# Tuning an antibody against YajD

The target is YajD, a putative HNH nuclease from Bacillaceae.

Target sequence: MNIKKRCGKIGCKALIGIKETYCSQHKNYNHKRYEQIRTSTEEGRAYKRFYDTKEWKSLRYQAMLRDGFICVCCGKEAKVCDHIIPTKVRWDLRLDINNTQSLCFECHNKKTKQDKIKYNL

Starting antibody Fv, numbered sequentially along each chain: VH: QVQLVQSGAEVKKPGASVKVSCKASGYTFTYNIIHWVRQAPGQGLEWVGWISGYSGFTFYAQKFRGRVTMTRDTSISTAYMELSRLRSDDTAVYYCARYVTIPFGPVRYLDPWGRGTLVTVSS VL: QAVLTQPPSVSGAPGQRVTISCTGSSSNIGGGNAVHWYQQLPGTAPKLLIYENNQRPSGVPDRFSGSKSGTSASLAITGLQAEDEADYYCQSFENFGGPAVFGGGTQLTVL

The two are predicted to dock like this:
């Protein structure tokens, strides 16, 4: 008598042999990779929603006013309010004005590249 | 060496205006904000406002709004503070100071200060 | 009226230690803004003594020290010398727009 079990994908009703994990339809299913992709998309939406908030727009103006609308790195016109520690690293500091600095686009691009290395992003 | 050189002492009558200058050297003038601070005889320091060297944007203490105008001339690295409708309690030494910022800190402080400009308002 | 609160005067004998307090609010010191200290000798402009709560510029002796906690800060001077007789101001910034805010000043007398 061959004992069978259900496929390991939640909600799949296919019956498989006891030594298998997924049915033929789901044999390439990687549950951990699928959850990582879904989670990163939802994180991306959360970050986008934050930058649209009234609280962020108010903080950005305060920080850029504090900096005289000057890029603190090169002295050219500021274009961006940068999070010194990225929000992906320290979400709790997203509204801390002391975690902000005004940058031009060029200096912001350099800082973004440096952050990817520094924080393994 | 960073220096702020201010214009000389002024004597004015009530109702007049005064324009104090602050010439910067030893740094790129457009990179910093200049703060203006006054000190009446025998009294403490009182913040008047600031001006951005780059943009010319200004921010004034509420007490001085409507009477103070700050400008700058980037071609000669000079900031100006003009105070109008003077009265005797405007008698003070007027200082300019450079607003220092250090990126990725943030580190923010006032250094150096000018030597001050005495403005005396008397009839 | 000064935004930050300092005692109007303090005194000490040569060689002694004095402290000068500076109290602010949640919109300045308590909002994460650093405290800076200036020494003003008679007839001169203020000179930076301590910045960023506890940092000494080059040329300031290590007998001057600073600290910050909560909404308050303190300047300590050890080994008092006659040349320390001056007015001392604390300064911070407000969060919105970056106004400088000052203490009312403390007159230090060396006895």
């Amino acid at each position: 008598m061959n004992i069978k079990k259900r496929c390991g994908k939640i909600g799949c009703k296919a019956l498989i042999g006891i030594k298998e994990t997924y049915c033929s339809q789901h044999k390439n299913y990687n549950h951990k990779r699928y959850e990582q992709i879904r989670t990163s998309t939802e994180e991306g939406r959360a970050y986008k929603r934050f930058y649209d908030t009234k609280e962020w727009k108010s903080l950005r103006y305060q920080a850029m006013l504090r900096d005289g609308f000057i890029c603190v790195c090169c002295g050219k016109e500021a274009k961006v309010c940068d999070h010194i520690i990225p929000t992906k690293v320290r979400w709790d500091l997203r509204l801390d004005i002391n975690n902000t600095q005004s940058l031009c686009f060029e200096c912001h691009n350099k800082k973004t590249k440096q952050d990817k290395i520094k924080y393994n992003l | 060496q960073v220096q702020l050189v201010q214009s000389g002492a002024e004597v004015k009558k009530p109702g007049a205006s005064v324009k104090v200058s602050c010439k910067a050297s030893g740094y790129t003038f457009t990179y910093n904000i200049i703060h203006w601070v006054r000190q009446a005889p025998g009294q403490g320091l009182e913040w008047v406002g600031w001006i951005s060297g780059y943009s010319g944007f200004t921010f004034y203490a509420q007490k001085f709004r409507g009477r103070v105008t700050m400008t700058r001339d980037t071609s000669i690295s000079t900031a100006y503070m003009e105070l109008s409708r003077l009265r005797s309690d405007d008698t003070a030494v007027y200082y300019c100071a450079r607003y220092v910022t250090i990126p990725f800190g943030p580190v923010r402080y006032l250094d150096p200060w000018g030597r001050g400009t005495l403005v005396t308002v008397s009839s | 009226q000064a935004v930050l609160t300092q005692p109007p005067s303090v005194s000490g004998a040569p060689g002694q230690r004095v402290t000068i307090s500076c109290t602010g609010s949640s919109s300045n010191i308590g909002g994460g803004n650093a405290v800076h200290w200036y020494q003003q000798l008679p007839g001169t402009a203020p000179k930076l003594l301590i910045y960023e709560n506890n940092q000494r510029p080059s040329g300031v002796p290590d007998r001057f020290s600073g600290s910050k906690s909560g909404t308050s800060a303190s300047l300590a001077i050890t080994g008092l010398q006659a040349e320390d007789e001056a007015d001392y101001y604390c300064q911070s910034f407000e969060n919105f727009g970056g106004p400088a805010v000052f203490g009312g000043g403390t007159q230090l007398t060396v006895l």

Every structure and binding outcome here is predicted; none has been measured.

## CDR-H3 and its partner loops

If we swap in the VH S55F/F104N mutant, does the binder hold the target any differently?

Result: Yes, it is predicted to hold far less well. VH S55 grazes target G68, while VH F104 rests against target C73, Q101 and K111. The mutant has no reliable placement, so its contacts cannot tell us which change is responsible.

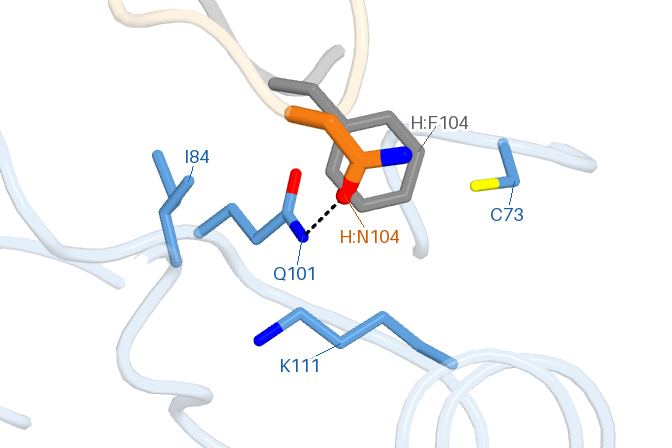
VH F104N, with the old side chain gray, the new one orange, and target C73, I84, Q101 and K111 blue. Dashes in these pictures mark polar contacts in a single prediction; the text follows the consensus of the predictions, so the two can differ.

Would VH F104N/VL F96N strengthen the binder's grip?

Result: Yes, predicted binding is much stronger, and this mutant becomes the baseline. VH N104 keeps its backbone hydrogen bond to target Q101 and trades aromatic packing for a second one, plausibly because two amides pair well. VL N96 still touches target Q62. Neither change can take sole credit, but VH S55F now looks the likelier cause of the previous loss.

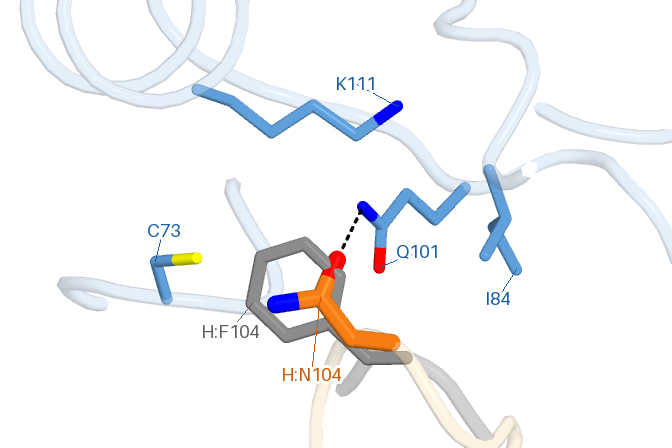
VH F104N beside target C73, I84, Q101 and K111.

Which way does VH P103Y/N104T shift affinity?

Result: Downward; predicted affinity drops. VH Y103 reaches more of the target, including L103, K111 and Q114, but VH T104 keeps only the backbone bond to target Q101. Losing the amide pairing or proline's rigidity may outweigh the added contact.

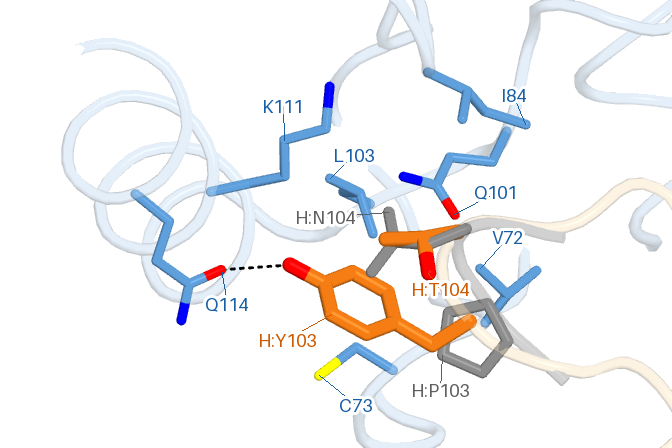
VH P103Y/N104T among target V72, C73, Q101, L103, K111 and Q114.

Does swapping in VH P103L/VL N96H alter the binder's hold?

Result: Yes, the modelled hold loosens. VH L103 touches target C73 but loses V72, and VL H96 only brushes target Q62. Both mutants lacking VH P103 fare worse, hinting that it shapes the loop, though each carries a second change.

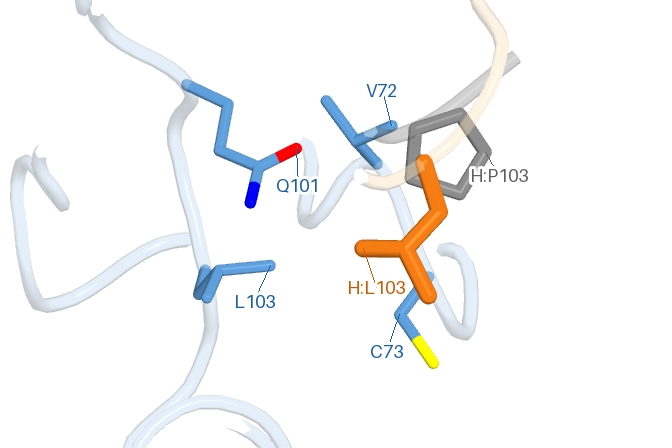
VH P103L near target V72, C73, Q101 and L103.

## Around the target's G68 loop

Would VH W50V tighten the grip?

Result: No, the predicted grip is far weaker. VH W50 lies against target L65 and G68, where glycine's lack of a side chain lets a flat ring approach closely. Valine is probably too small to fill that space. The binder shifts, VH V50 meets target I70 instead, and VH Y31 loses its hydrogen bond to target C74.

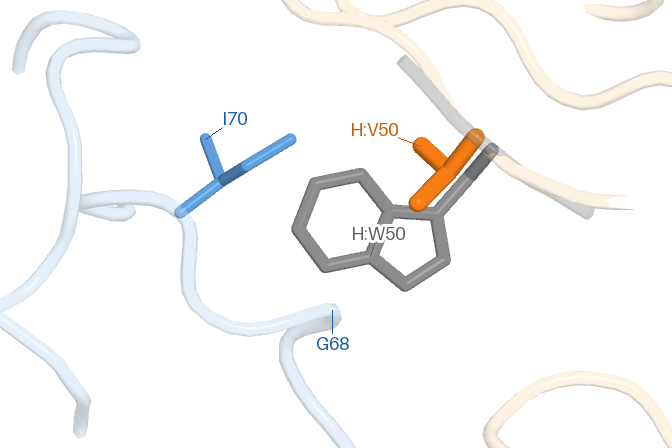
VH W50V with target G68 and I70, the old binder overlaid on the new pose.

In which direction does VH N32S/F57K move affinity?

Result: Downward; computed affinity falls sharply. Locally little differs: VH S32 still skims target I70, and VH K57 still meets target F69. Elsewhere, VH Y31 and S52 lose their hydrogen bonds to the target backbone. Lysine may be a poor substitute in an aromatic pair, but the two changes cannot be separated.

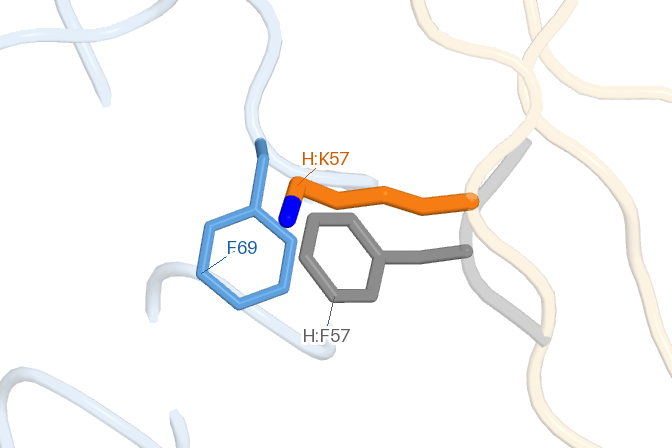
VH F57K next to target F69.

With VH F57E/VL G98R swapped in, does the binder hold on any differently?

Result: Yes, its predicted hold is far weaker, with no dependable bound arrangement. Glutamate removes the ring that meets target F69, and arginine adds bulk and positive charge near target R66. Either could be costly.

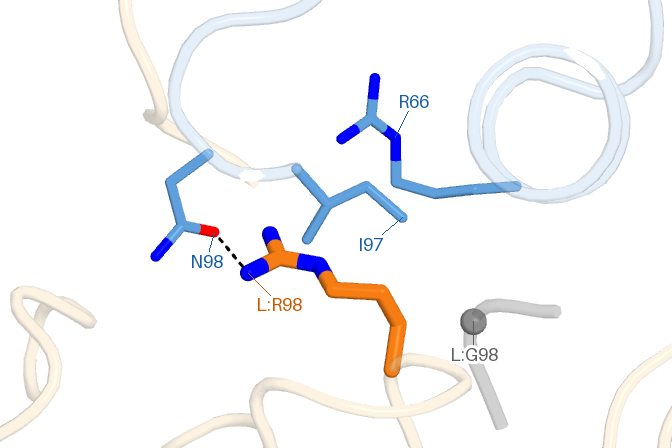
VL G98R with target R66, I97 and N98.

Would VH Y31V/S52R strengthen binding?

Result: No, binding is expected to weaken greatly, and the binder's position becomes uncertain. In the baseline, VH Y31 and S52 hydrogen-bond to the backbone of target C74 and G68, respectively. Valine's side chain cannot make such a bond, and arginine may not fit where serine does.

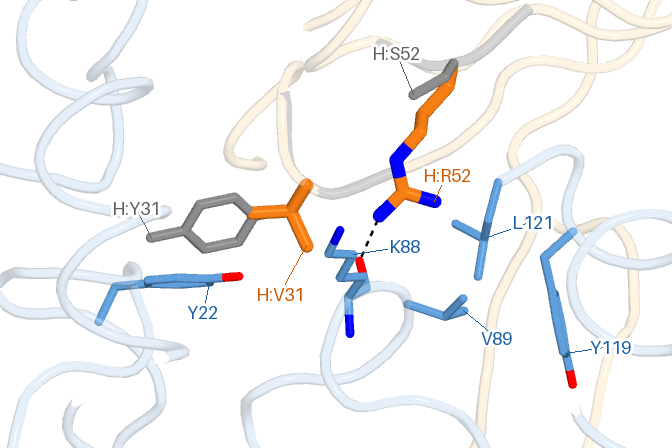
VH Y31V/S52R with target Y22, K88, V89, Y119 and L121, the old binder overlaid on the new pose.

Which way does VH S55T push affinity?

Result: Neither way; predicted affinity is about the same, and the baseline stays. Threonine preserves the hydroxyl that bonds to the backbone of target G68 and adds contact with target F69. Hydrogen bonds lost elsewhere, to target T100 and N98, may offset any gain.

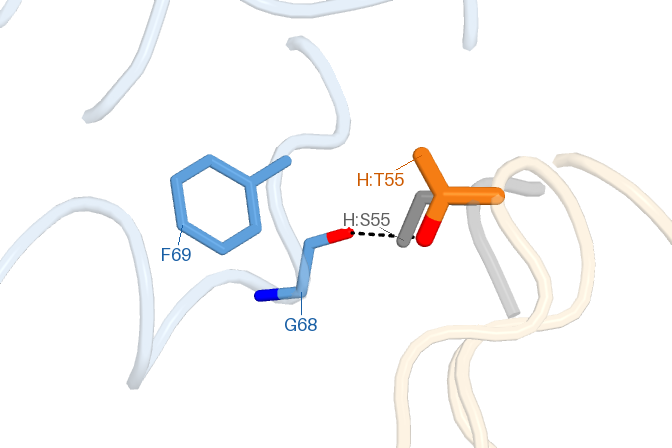
VH S55T beside target G68 and F69.

## CDR-L3 and the heavy-chain loops

If we swap in VL N96S, does the hold change?

Result: Not really; modelled binding is much as before, so the baseline keeps asparagine. Serine replaces packing against target Q62 with a hydrogen bond to it, apparently an even trade between small polar residues.

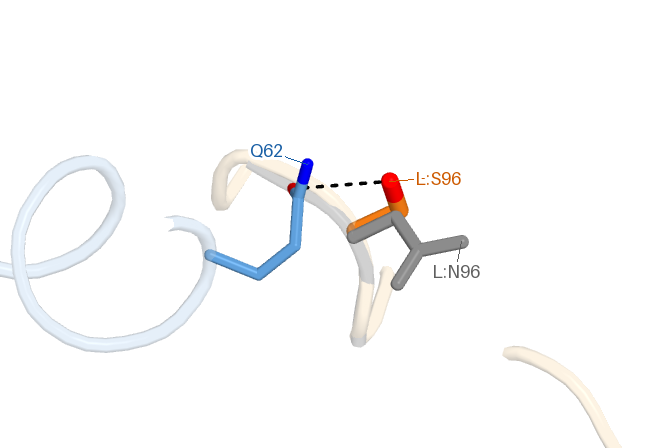
VL N96S next to target Q62.

Would VH Y31V/S52A improve the grip?

Result: No, the computed grip weakens greatly. VH V31 still touches target G75, and VH A52 sits against target G68 and I70, but both hydrogen bonds to the target backbone disappear. Nonpolar contact seems not to compensate, though either change could dominate.

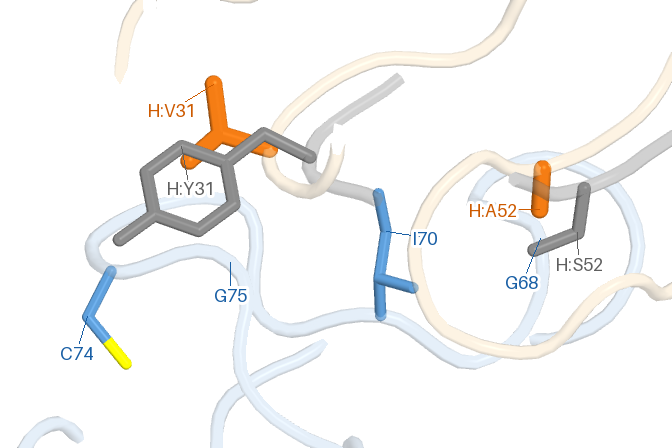
VH Y31V/S52A with target G68, I70, C74 and G75.

In which direction does VH G105T shift affinity?

Result: Upward; predicted affinity rises, and this mutant becomes the baseline. Glycine makes no consistent target contact, and threonine only grazes target I84, so direct contact explains little. Threonine may instead restrain CDR-H3. VH N104 now reaches target K111 and the VL G32 backbone bonds to target N98, while a few other contacts lapse.

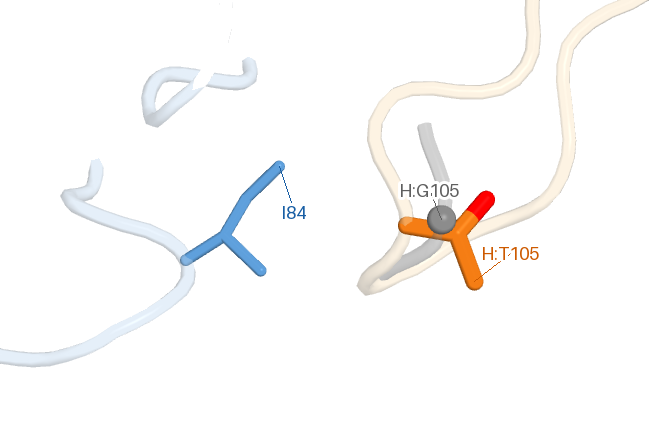
VH G105T near target I84.

Does the VH N104W/R108Y mutant hold the target any differently?

Result: Yes, it is predicted to lose much of its hold. VH W104 lies against target Q101 and K111 but lacks the side-chain bond to Q101. VH Y108 removes a like-charge pairing with target R66 and bonds to target R66 and D67, yet gives up the bond to the target T100 backbone. Either lost bond may matter more than those gains.

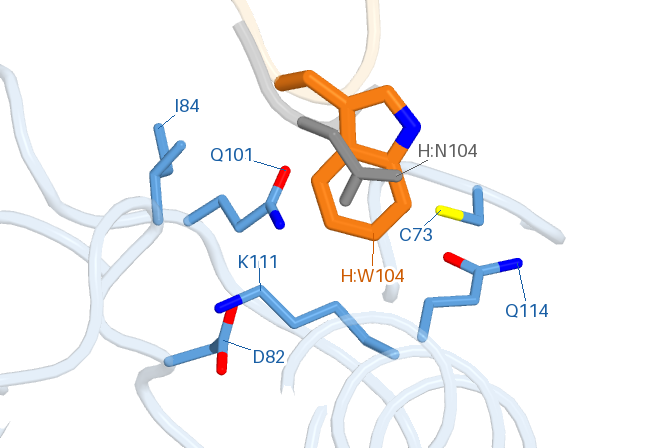
VH N104W among target C73, D82, I84, Q101, K111 and Q114.

## CDR-H1 with CDR-H3 and CDR-L1

Would VH Y31R/R108D strengthen the grip?

Result: No, predicted binding is far weaker, and no trustworthy complex emerges. Aspartate might seem a good partner for target R66, but it is much shorter than VH R108 and could repel neighbouring target D67. VH Y31R also removes the ring lying on target C74 and G75.

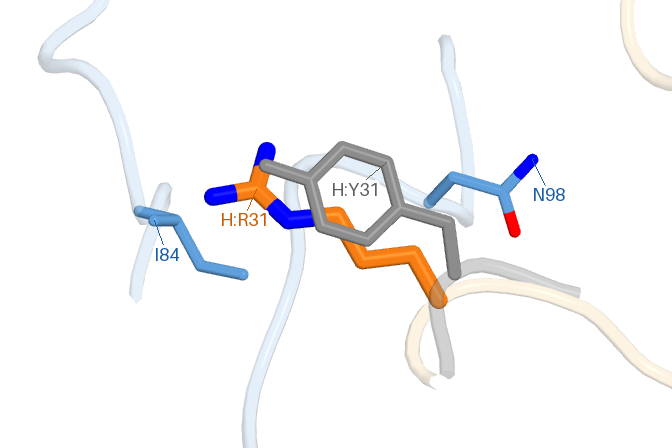
VH Y31R with target I84 and N98, the old binder overlaid on the new pose.

Which way does VH Y31R alone move affinity?

Result: Neither way; computed affinity is about unchanged, and the baseline stays. Arginine lies along target C74 and G75 without tyrosine's hydrogen bond, so that bond appears dispensable here. This points to VH R108D as the main problem in the previous mutant.

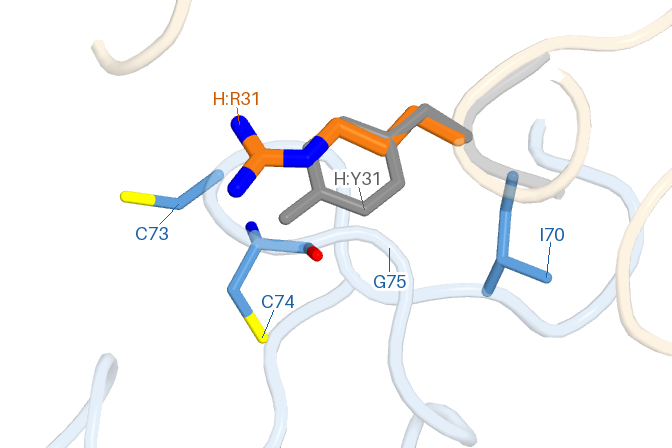
VH Y31R beside target I70, C73, C74 and G75.

If we swap in VH Y31R/VL N33Q, does the binder hold on any differently?

Result: Yes, it is predicted to hold on better, and it becomes the baseline. VL N33 hardly reaches target N98, whereas glutamine, one carbon longer, hydrogen-bonds to it. Other contacts rearrange, including a new backbone bond between VL G97 and target R66. Since VH Y31R alone is neutral, VL N33Q probably supplies the gain.

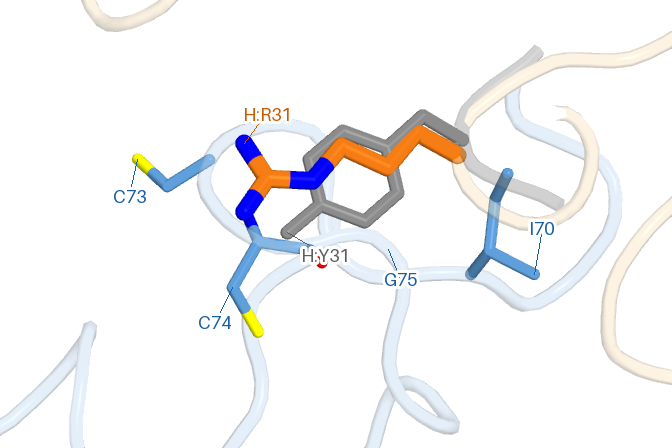
VH Y31R with target I70, C73, C74 and G75.

## The whole interface

The best design overall carries VH Y31R/F104N/G105T and VL N33Q/F96N. It is predicted to bind far better than the start, with a confidently modelled interface.

Final sequence: VH: QVQLVQSGAEVKKPGASVKVSCKASGYTFTRNIIHWVRQAPGQGLEWVGWISGYSGFTFYAQKFRGRVTMTRDTSISTAYMELSRLRSDDTAVYYCARYVTIPNTPVRYLDPWGRGTLVTVSS VL: QAVLTQPPSVSGAPGQRVTISCTGSSSNIGGGQAVHWYQQLPGTAPKLLIYENNQRPSGVPDRFSGSKSGTSASLAITGLQAEDEADYYCQSFENNGGPAVFGGGTQLTVL

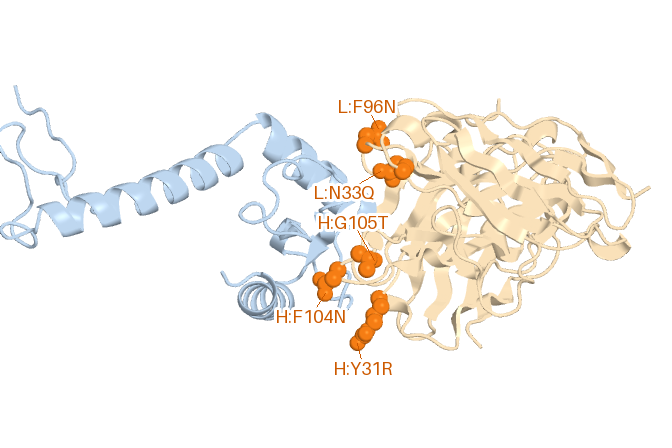
The final complex, with the target pale blue, the binder pale orange and the side chains that differ from the start as orange spheres.

Around target L65, G68 and F69, the predictions favor aromatic rings at VH 50 and 57 and small hydroxyl side chains nearby: serine at VH 52, and serine or threonine at VH 55. The case for VH W50 is direct, while those for VH S52 and F57 rest on paired changes.

Across the site, they favor amides facing amides, with VH N104 at target Q101 and VL Q33 at target N98. In CDR-H3, proline at VH 103, threonine at VH 105 and arginine at VH 108 fare best, the last forming a salt bridge with target D67 in the final model. There is some freedom at VH 31, for tyrosine or arginine, and at VL 96, for asparagine or serine.

The predictions argue against shrinking VH W50 and, less directly, against bulk at VH 52 or 55, charge at VH 57, large aromatics at VH 104 and an acid at VH 108.